# Nanobody mutations against an alphaproteobacterial glycosyltransferase

The target is a glycosyltransferase from Alphaproteobacteria.

Target sequence: MNRRPEGFEKPRIVPPAKQVPDLSFVIPAFNEAGNIARTVAQVEAHARRLVPSFEIIIVDDGSLDGTFEESRELCARYPLRVLRLSRNFGKEHAIMAGLERTVGSAVVILDADLQEPLFHLET

Starting nanobody, numbered sequentially along its chain: QVQLQESGGGLVQPGGSLRLSCAASGRNFSIRVASWFRQAPGKEREFVAVANWVRGLRFYADSVQGRFTVSRDDAKNTVYLQMNSLKPEDTAVYYCAILVRVGPDRNEFYWGQGTQVTVSS

Here is the predicted structure of the unmutated complex.
């Protein structure tokens, strides 16, 4: 097998495309201690089957139980961020706070109990 | 602090158009997310439209898709809702809601006071 040594000019390096997650999941949560770990595990498992990359944003809407602490513990195990609001402001506020922080190509908004998706956002 | 002034509501015949405005005023803020909600008498408040200001994402409730358009004027810190092909079902008080950045890691959330839209023959 012959090789031809060509290469008078230096190779062109194409910078890698900046990679954003394919999906951002926004999960507003208020007093969901005991549920949040299951929810995150289920979202992670489904997202991994659907897209090569994703992020999860939990918005703790000023919970009075252990929701925030449980959510923070999960950050070590999942591609997860937790945004804590100073008090309960309501689901609409929590969703809008999460949307502000997303960086994914598309957004899925879920309830913490996964009974139904709320809606999708795409650019 | 930030104040919202909503305007542009009123009475219109079915098939008509209105443009709602939500002007934000104050010092040292930038709008991050802006939304429109509406509430008809005896019903729960419902989502109408949202715009993520930074990423340019826009989404509309199914009931208004193709008829309503959200837009903005960054120089005036104003969000608009253009409402076309209005139906009696669109009768409600319309509220804007904004999420603003007011400092490092500090966001604030504001509701407008609402503007009445009435669609009737």

All structures and outcomes are computed rather than measured, with each effect judged by comparing predicted interfaces.

## S35A and R106D

The S35A, R106D mutant is predicted to bind better than the starting nanobody and becomes the template, the design on which further mutations are made. In CDR1, alanine rests against target M96 just as serine does, and may suit that nonpolar side chain better. Position 106 in CDR3 reverses its charge but has no stable partner before or after. Either mutation could be responsible.

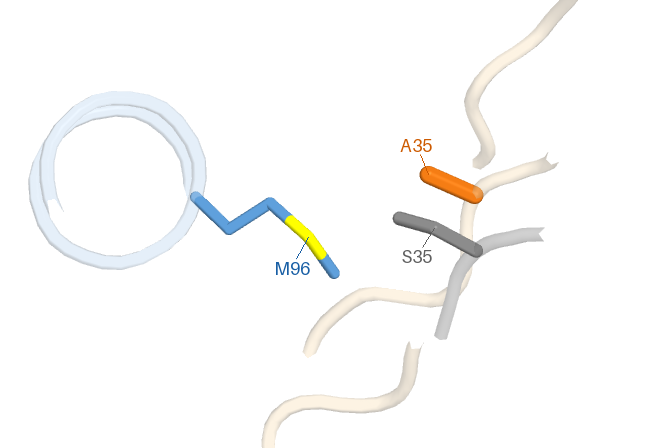
S35A beside target M96, with the old side chain in gray, the new one in orange and the target in blue. Here and below, any dashes link polar atoms that lie close in one sampled model; only those that persist from model to model count as bonds in the text.

## V33L

V33L underperforms the template in silico. The CDR1 valine sits against target M96, L99 and E100, whereas the leucine mutant cannot be placed reliably. The longer side chain may be awkward to fit in this template.

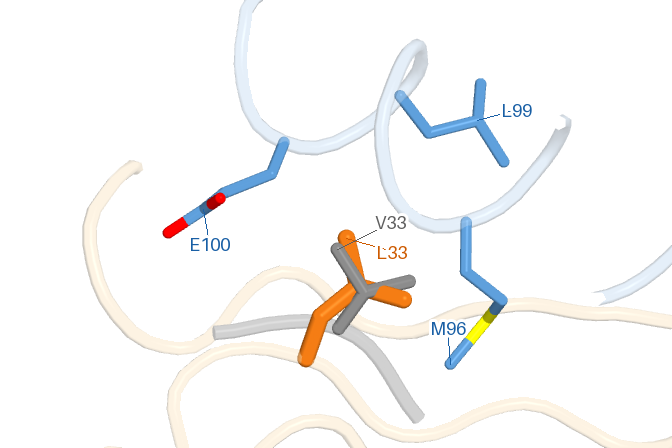
V33L with target M96, L99 and E100.

## A97Y

With A97Y, the nanobody is predicted to bind far worse. This alanine at the base of CDR3 touches target M96. The mutant has no dependable binding pose, which suggests too little room for an aromatic ring.

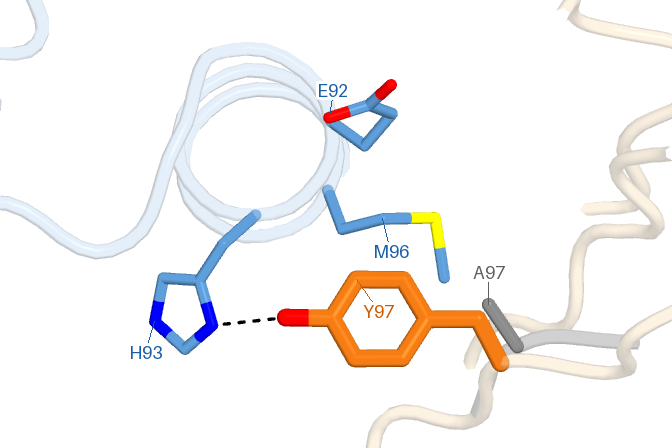
A97Y near target E92, H93 and M96.

## V33L, N107P and F109L

Together, V33L, N107P and F109L outperform the template in silico, and all three are carried forward. Binder L33 keeps target M96 and L99 but lets go of E100. In CDR3, N107 only grazes target E100, while P107 makes a backbone hydrogen bond to target H93. Binder L109 retains target H93 and M96 and gives up E92.

Elsewhere, binder D106 gains a hydrogen bond to the backbone of target S86, and framework F37 moves from target E92 to M96, although binder N52 and R55 lose hydrogen bonds. Proline may steady the loop, but no single mutation can be credited. Notice that V33L, unfavorable alone, is accommodated in this company.

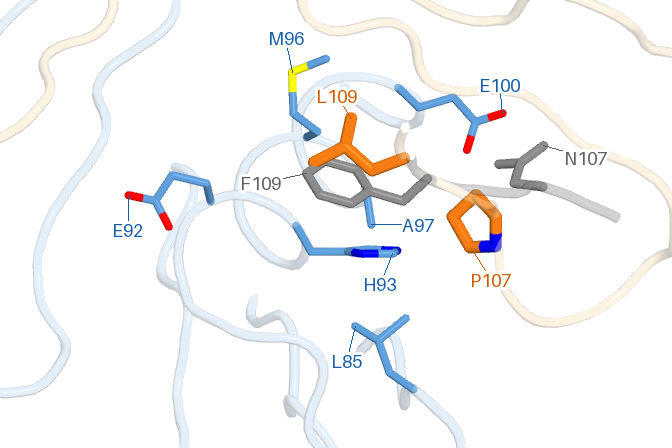
F109L and N107P with target L85, E92, H93, M96, A97 and E100.

## D106R and L109V

Pairing D106R with L109V gives a mutant predicted to bind much worse. Binder D106 hydrogen-bonds to target S86 and lies against target F89, and arginine keeps neither contact. Binder V109 still reaches target H93 and M96, but the bond from binder P107 to target H93 disappears. A loosened CDR3 is a plausible cause, and both mutations may contribute.

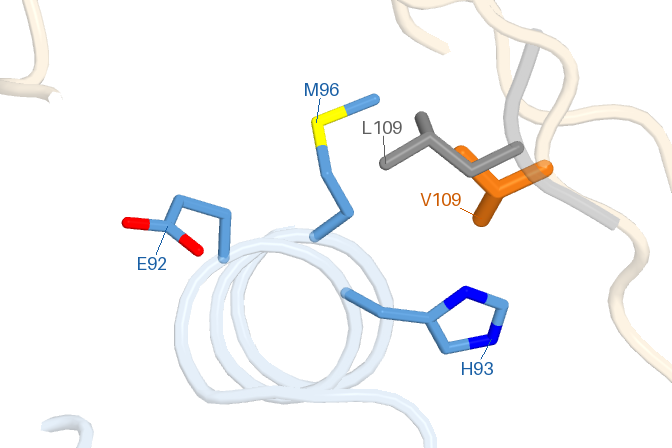
L109V beside target E92, H93 and M96.

## A97W

A97W underperforms in silico by a wide margin. Binder A97 now only brushes target M96, yet tryptophan yields no trustworthy pose. As with tyrosine, bulk is the likely problem: a light contact need not mean there is space to fill.

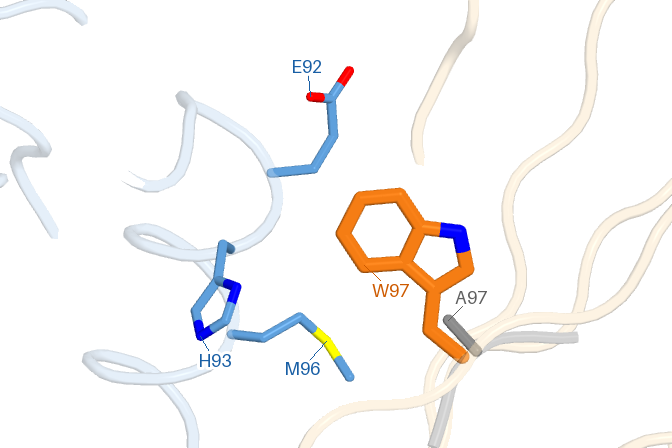
A97W laid onto the template's pose, with target E92, H93 and M96.

## R101L and E108V

The R101L, E108V mutant is predicted to bind far worse. Leucine removes the salt bridge between binder R101 and target E100, which probably outweighs any relief from repulsion by the target's own R101. Binder position 108 skims target H93 with either side chain, and binder D106 loses target F89. The effects of the two CDR3 mutations cannot be separated.

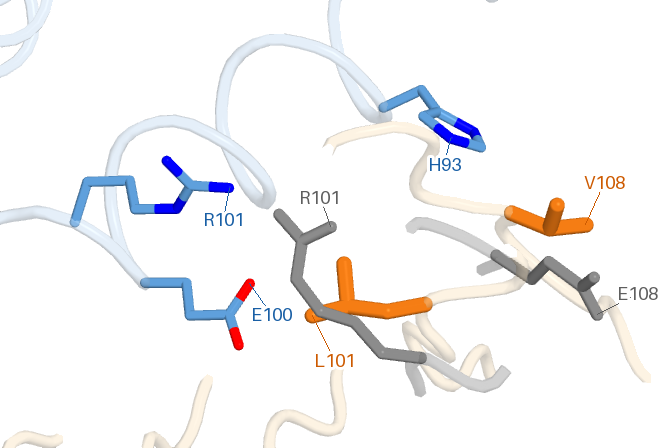
R101L and E108V with target H93, E100 and R101.

## L33M and D106R

In silico, L33M with D106R greatly underperforms the template. Binder L33 normally meets target M96 and L99, and binder D106 holds target S86 and F89. No reliable pose emerges to show what replaces these contacts, though the result echoes the earlier mutant carrying D106R.

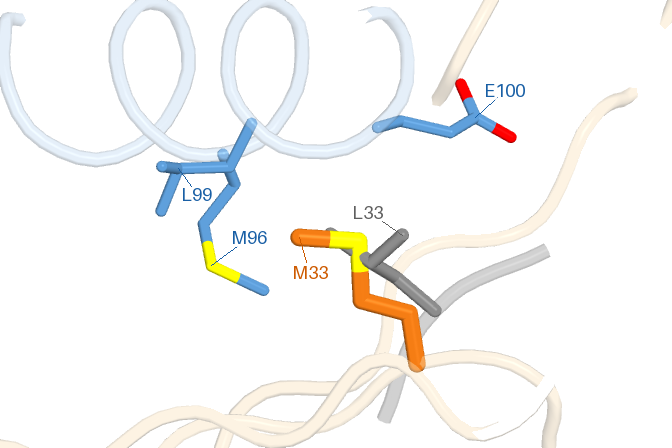
L33M with target M96, L99 and E100.

## L99F

L99F, in the binder's CDR3, is predicted to bind worse. Phenylalanine keeps leucine's contacts with target M96 and E100 and adds target A97. However, binder R32 loses its packing and salt bridge with target E100, and binder F37 slips from target M96 to E92. The ring seems to gain its contact at its neighbors' expense.

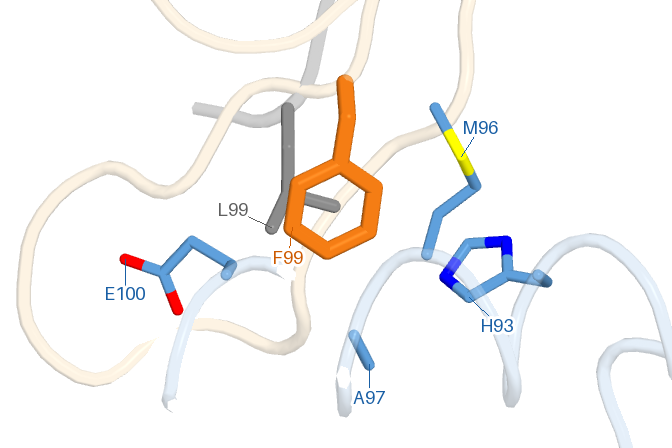
L99F among target H93, M96, A97 and E100.

## F59Q and P107Y

The combination of F59Q and P107Y underperforms heavily in silico. In CDR2, F59 spreads across target A106, V107, L121 and E122, while glutamine holds only V107, adding a hydrogen bond to its backbone. Binder Y107 makes new hydrogen bonds to target E100 and R101, but proline's bond to target H93 is gone, as is the packing of binder D106. The new polar contacts apparently cannot repay these losses.

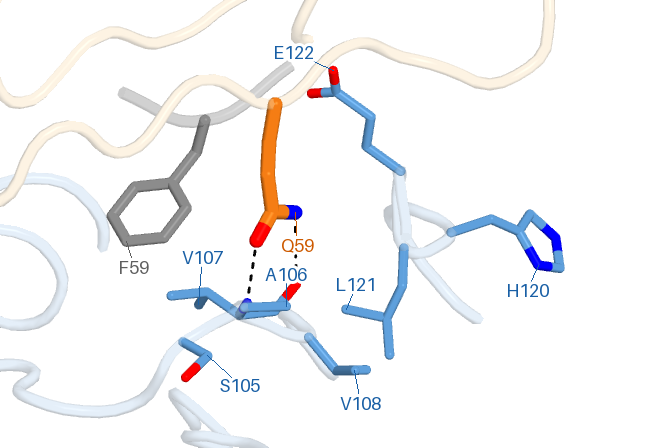
F59Q with target residues including A106, V107, L121 and E122.

## R32S

A nanobody carrying R32S is predicted to bind worse. The CDR1 arginine lies along target E100 and forms a salt bridge with it, whereas serine makes no lasting contact. This single mutation suggests that reach and positive charge matter here.

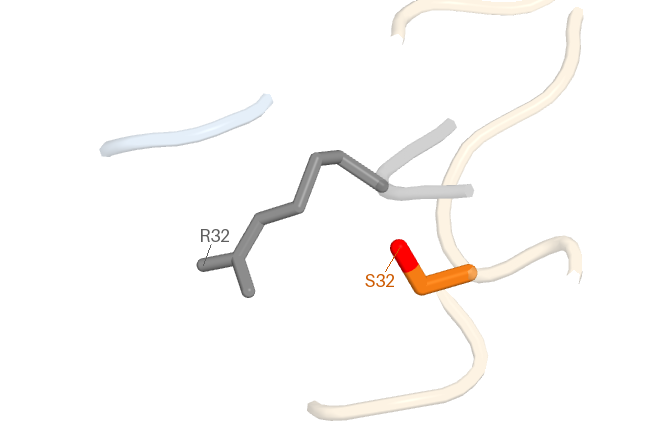
R32S, with the old binder laid onto the new pose.

## L99G

L99G is predicted to bind about as well as the template, which stays unchanged. Glycine abandons the contacts with target M96 and E100, and the pose shifts, bringing binder F37 and F47 against target E92 and binder V50 against target L121. These gains may offset the loss. Unlike L99F, this mutation also spares the salt bridge made by binder R32.

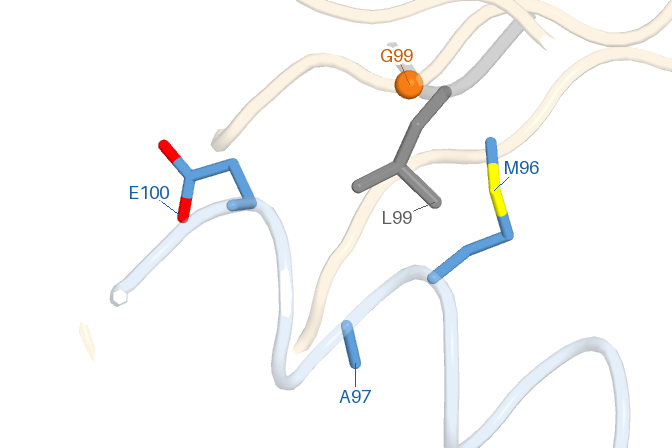
L99G with target M96, A97 and E100.

## L33Y and L99V

L33Y plus L99V sharply underperforms in silico. Both binder leucines touch target M96 in the template, and the mutant finds no convincing pose. Tyrosine may crowd the target helix, but this pair cannot assign the blame.

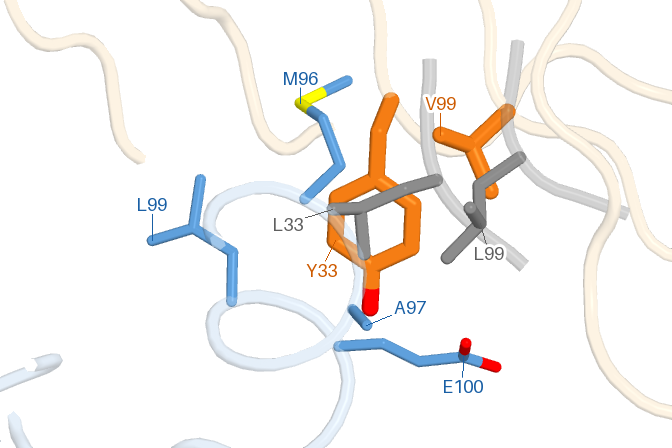
L33Y and L99V with target M96, A97, L99 and E100.

## L33Y

On its own, L33Y is predicted to bind far worse. The pose is again uncertain, so tyrosine is enough to do the damage without L99V. The space that leucine occupies beside target M96 and L99 is probably too tight for the ring.

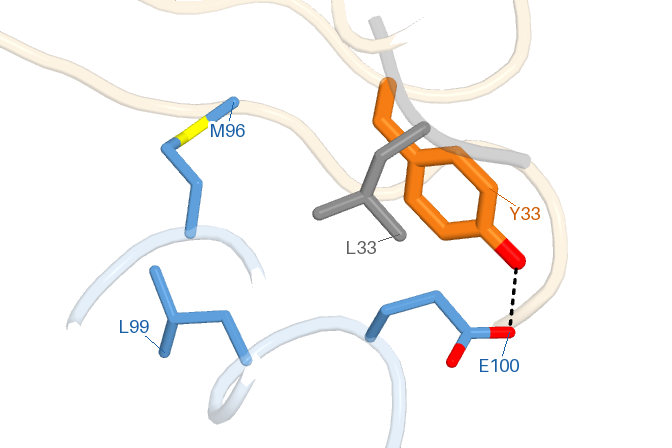
L33Y near target M96, L99 and E100.

## L33P, F59L and P107L

The triple mutant L33P, F59L, P107L underperforms severely in silico. It alters the residues facing target M96 and L99, the target strands around V107 and L121, and target H93 all at once. Without a credible pose, the cause cannot be located.

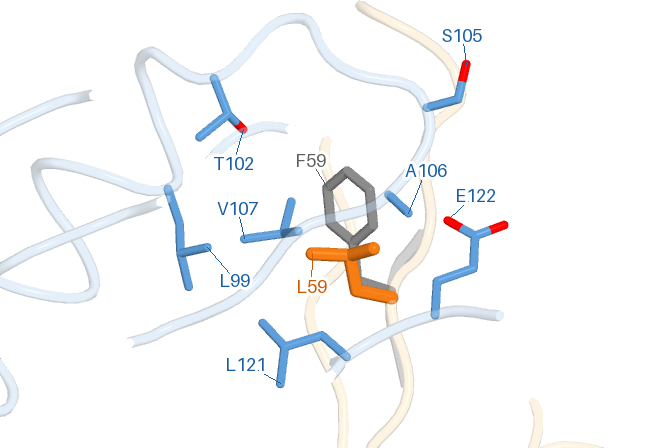
F59L laid onto the template's pose, with target residues including A106, V107, L121 and E122.

## L57V

L57V outperforms the template in silico and replaces it. The CDR2 leucine makes only glancing contact with target G104, and valine has no steady partner, so direct contacts do not explain the gain. Nearby, binder R55 acquires hydrogen bonds to the backbone of target V103 and G104. Perhaps the shorter side chain lets the loop settle.

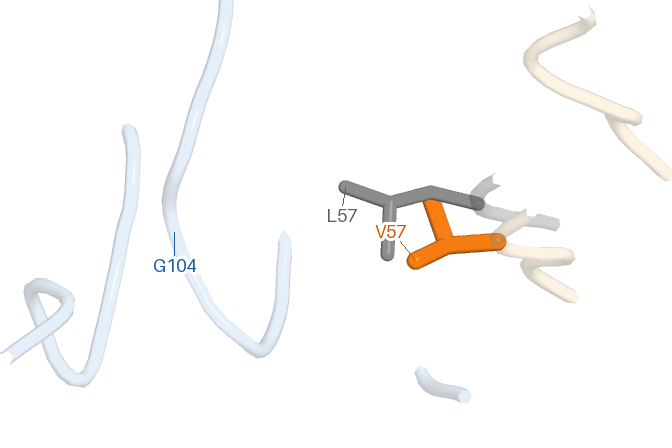
L57V beside target G104.

## A35S, D106R and P107S

With A35S, D106R and P107S, the nanobody is predicted to bind much worse. Binder S35 still touches target M96, but R106 loses target S86 and F89, and S107 trades the bond to target H93 for a faint contact with target E100. The pose shifts, taking framework E46 off target F119 and framework F47 off target I95 and M96. Releasing CDR3 may unsettle the wider interface.

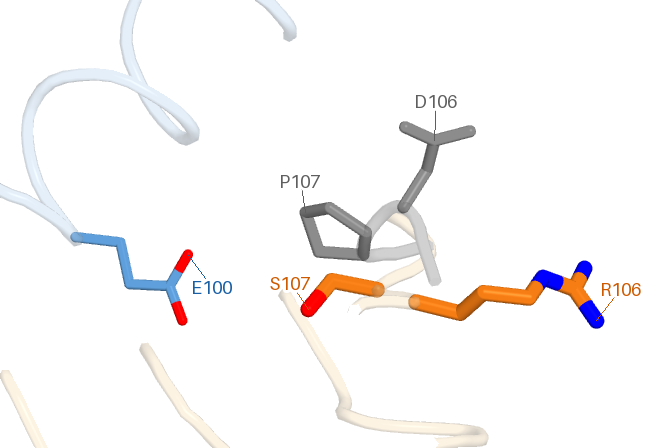
D106R and P107S near target E100, with the old binder laid onto the new pose.

## The resulting design

The best design is the template produced by L57V, which also carries V33L, S35A, R106D, N107P and F109L. It is predicted to bind far better than the starting nanobody, with a confidently modelled interface.

Final sequence: QVQLQESGGGLVQPGGSLRLSCAASGRNFSIRLAAWFRQAPGKEREFVAVANWVRGVRFYADSVQGRFTVSRDDAKNTVYLQMNSLKPEDTAVYYCAILVRVGPDDPELYWGQGTQVTVSS

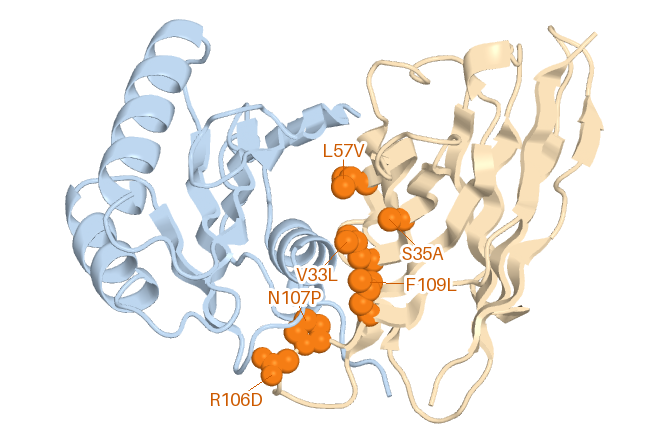
The final complex, with the target in pale blue, the binder in pale orange and side chains that differ from the start as orange spheres.

## What this target wants from a binder

The predictions favor a closely fitted nonpolar surface around the target's helical M96, supplied by binder L33, A35, F37, F47 and L109. Binder L99 joins them, though glycine does about as well there. Beside this patch, they favor long, positive side chains at binder positions 32 and 101 to pair with target E100.

In CDR3, the preferred combination is aspartate at 106, bonding to target S86, and proline at 107, whose backbone bonds to target H93. Aromatic binder F59 covers the target strands. Support for these three residues, and for binder R101, comes only from combined mutations. Valine at binder position 57 is favored over leucine, possibly because it helps R55 reach the target backbone.

The predictions argue against aromatic rings at binder positions 33, 97 and 99, against restoring arginine at 106, and against adding contacts at the cost of the salt bridges to target E100 or the hold of CDR3 on target S86 and H93.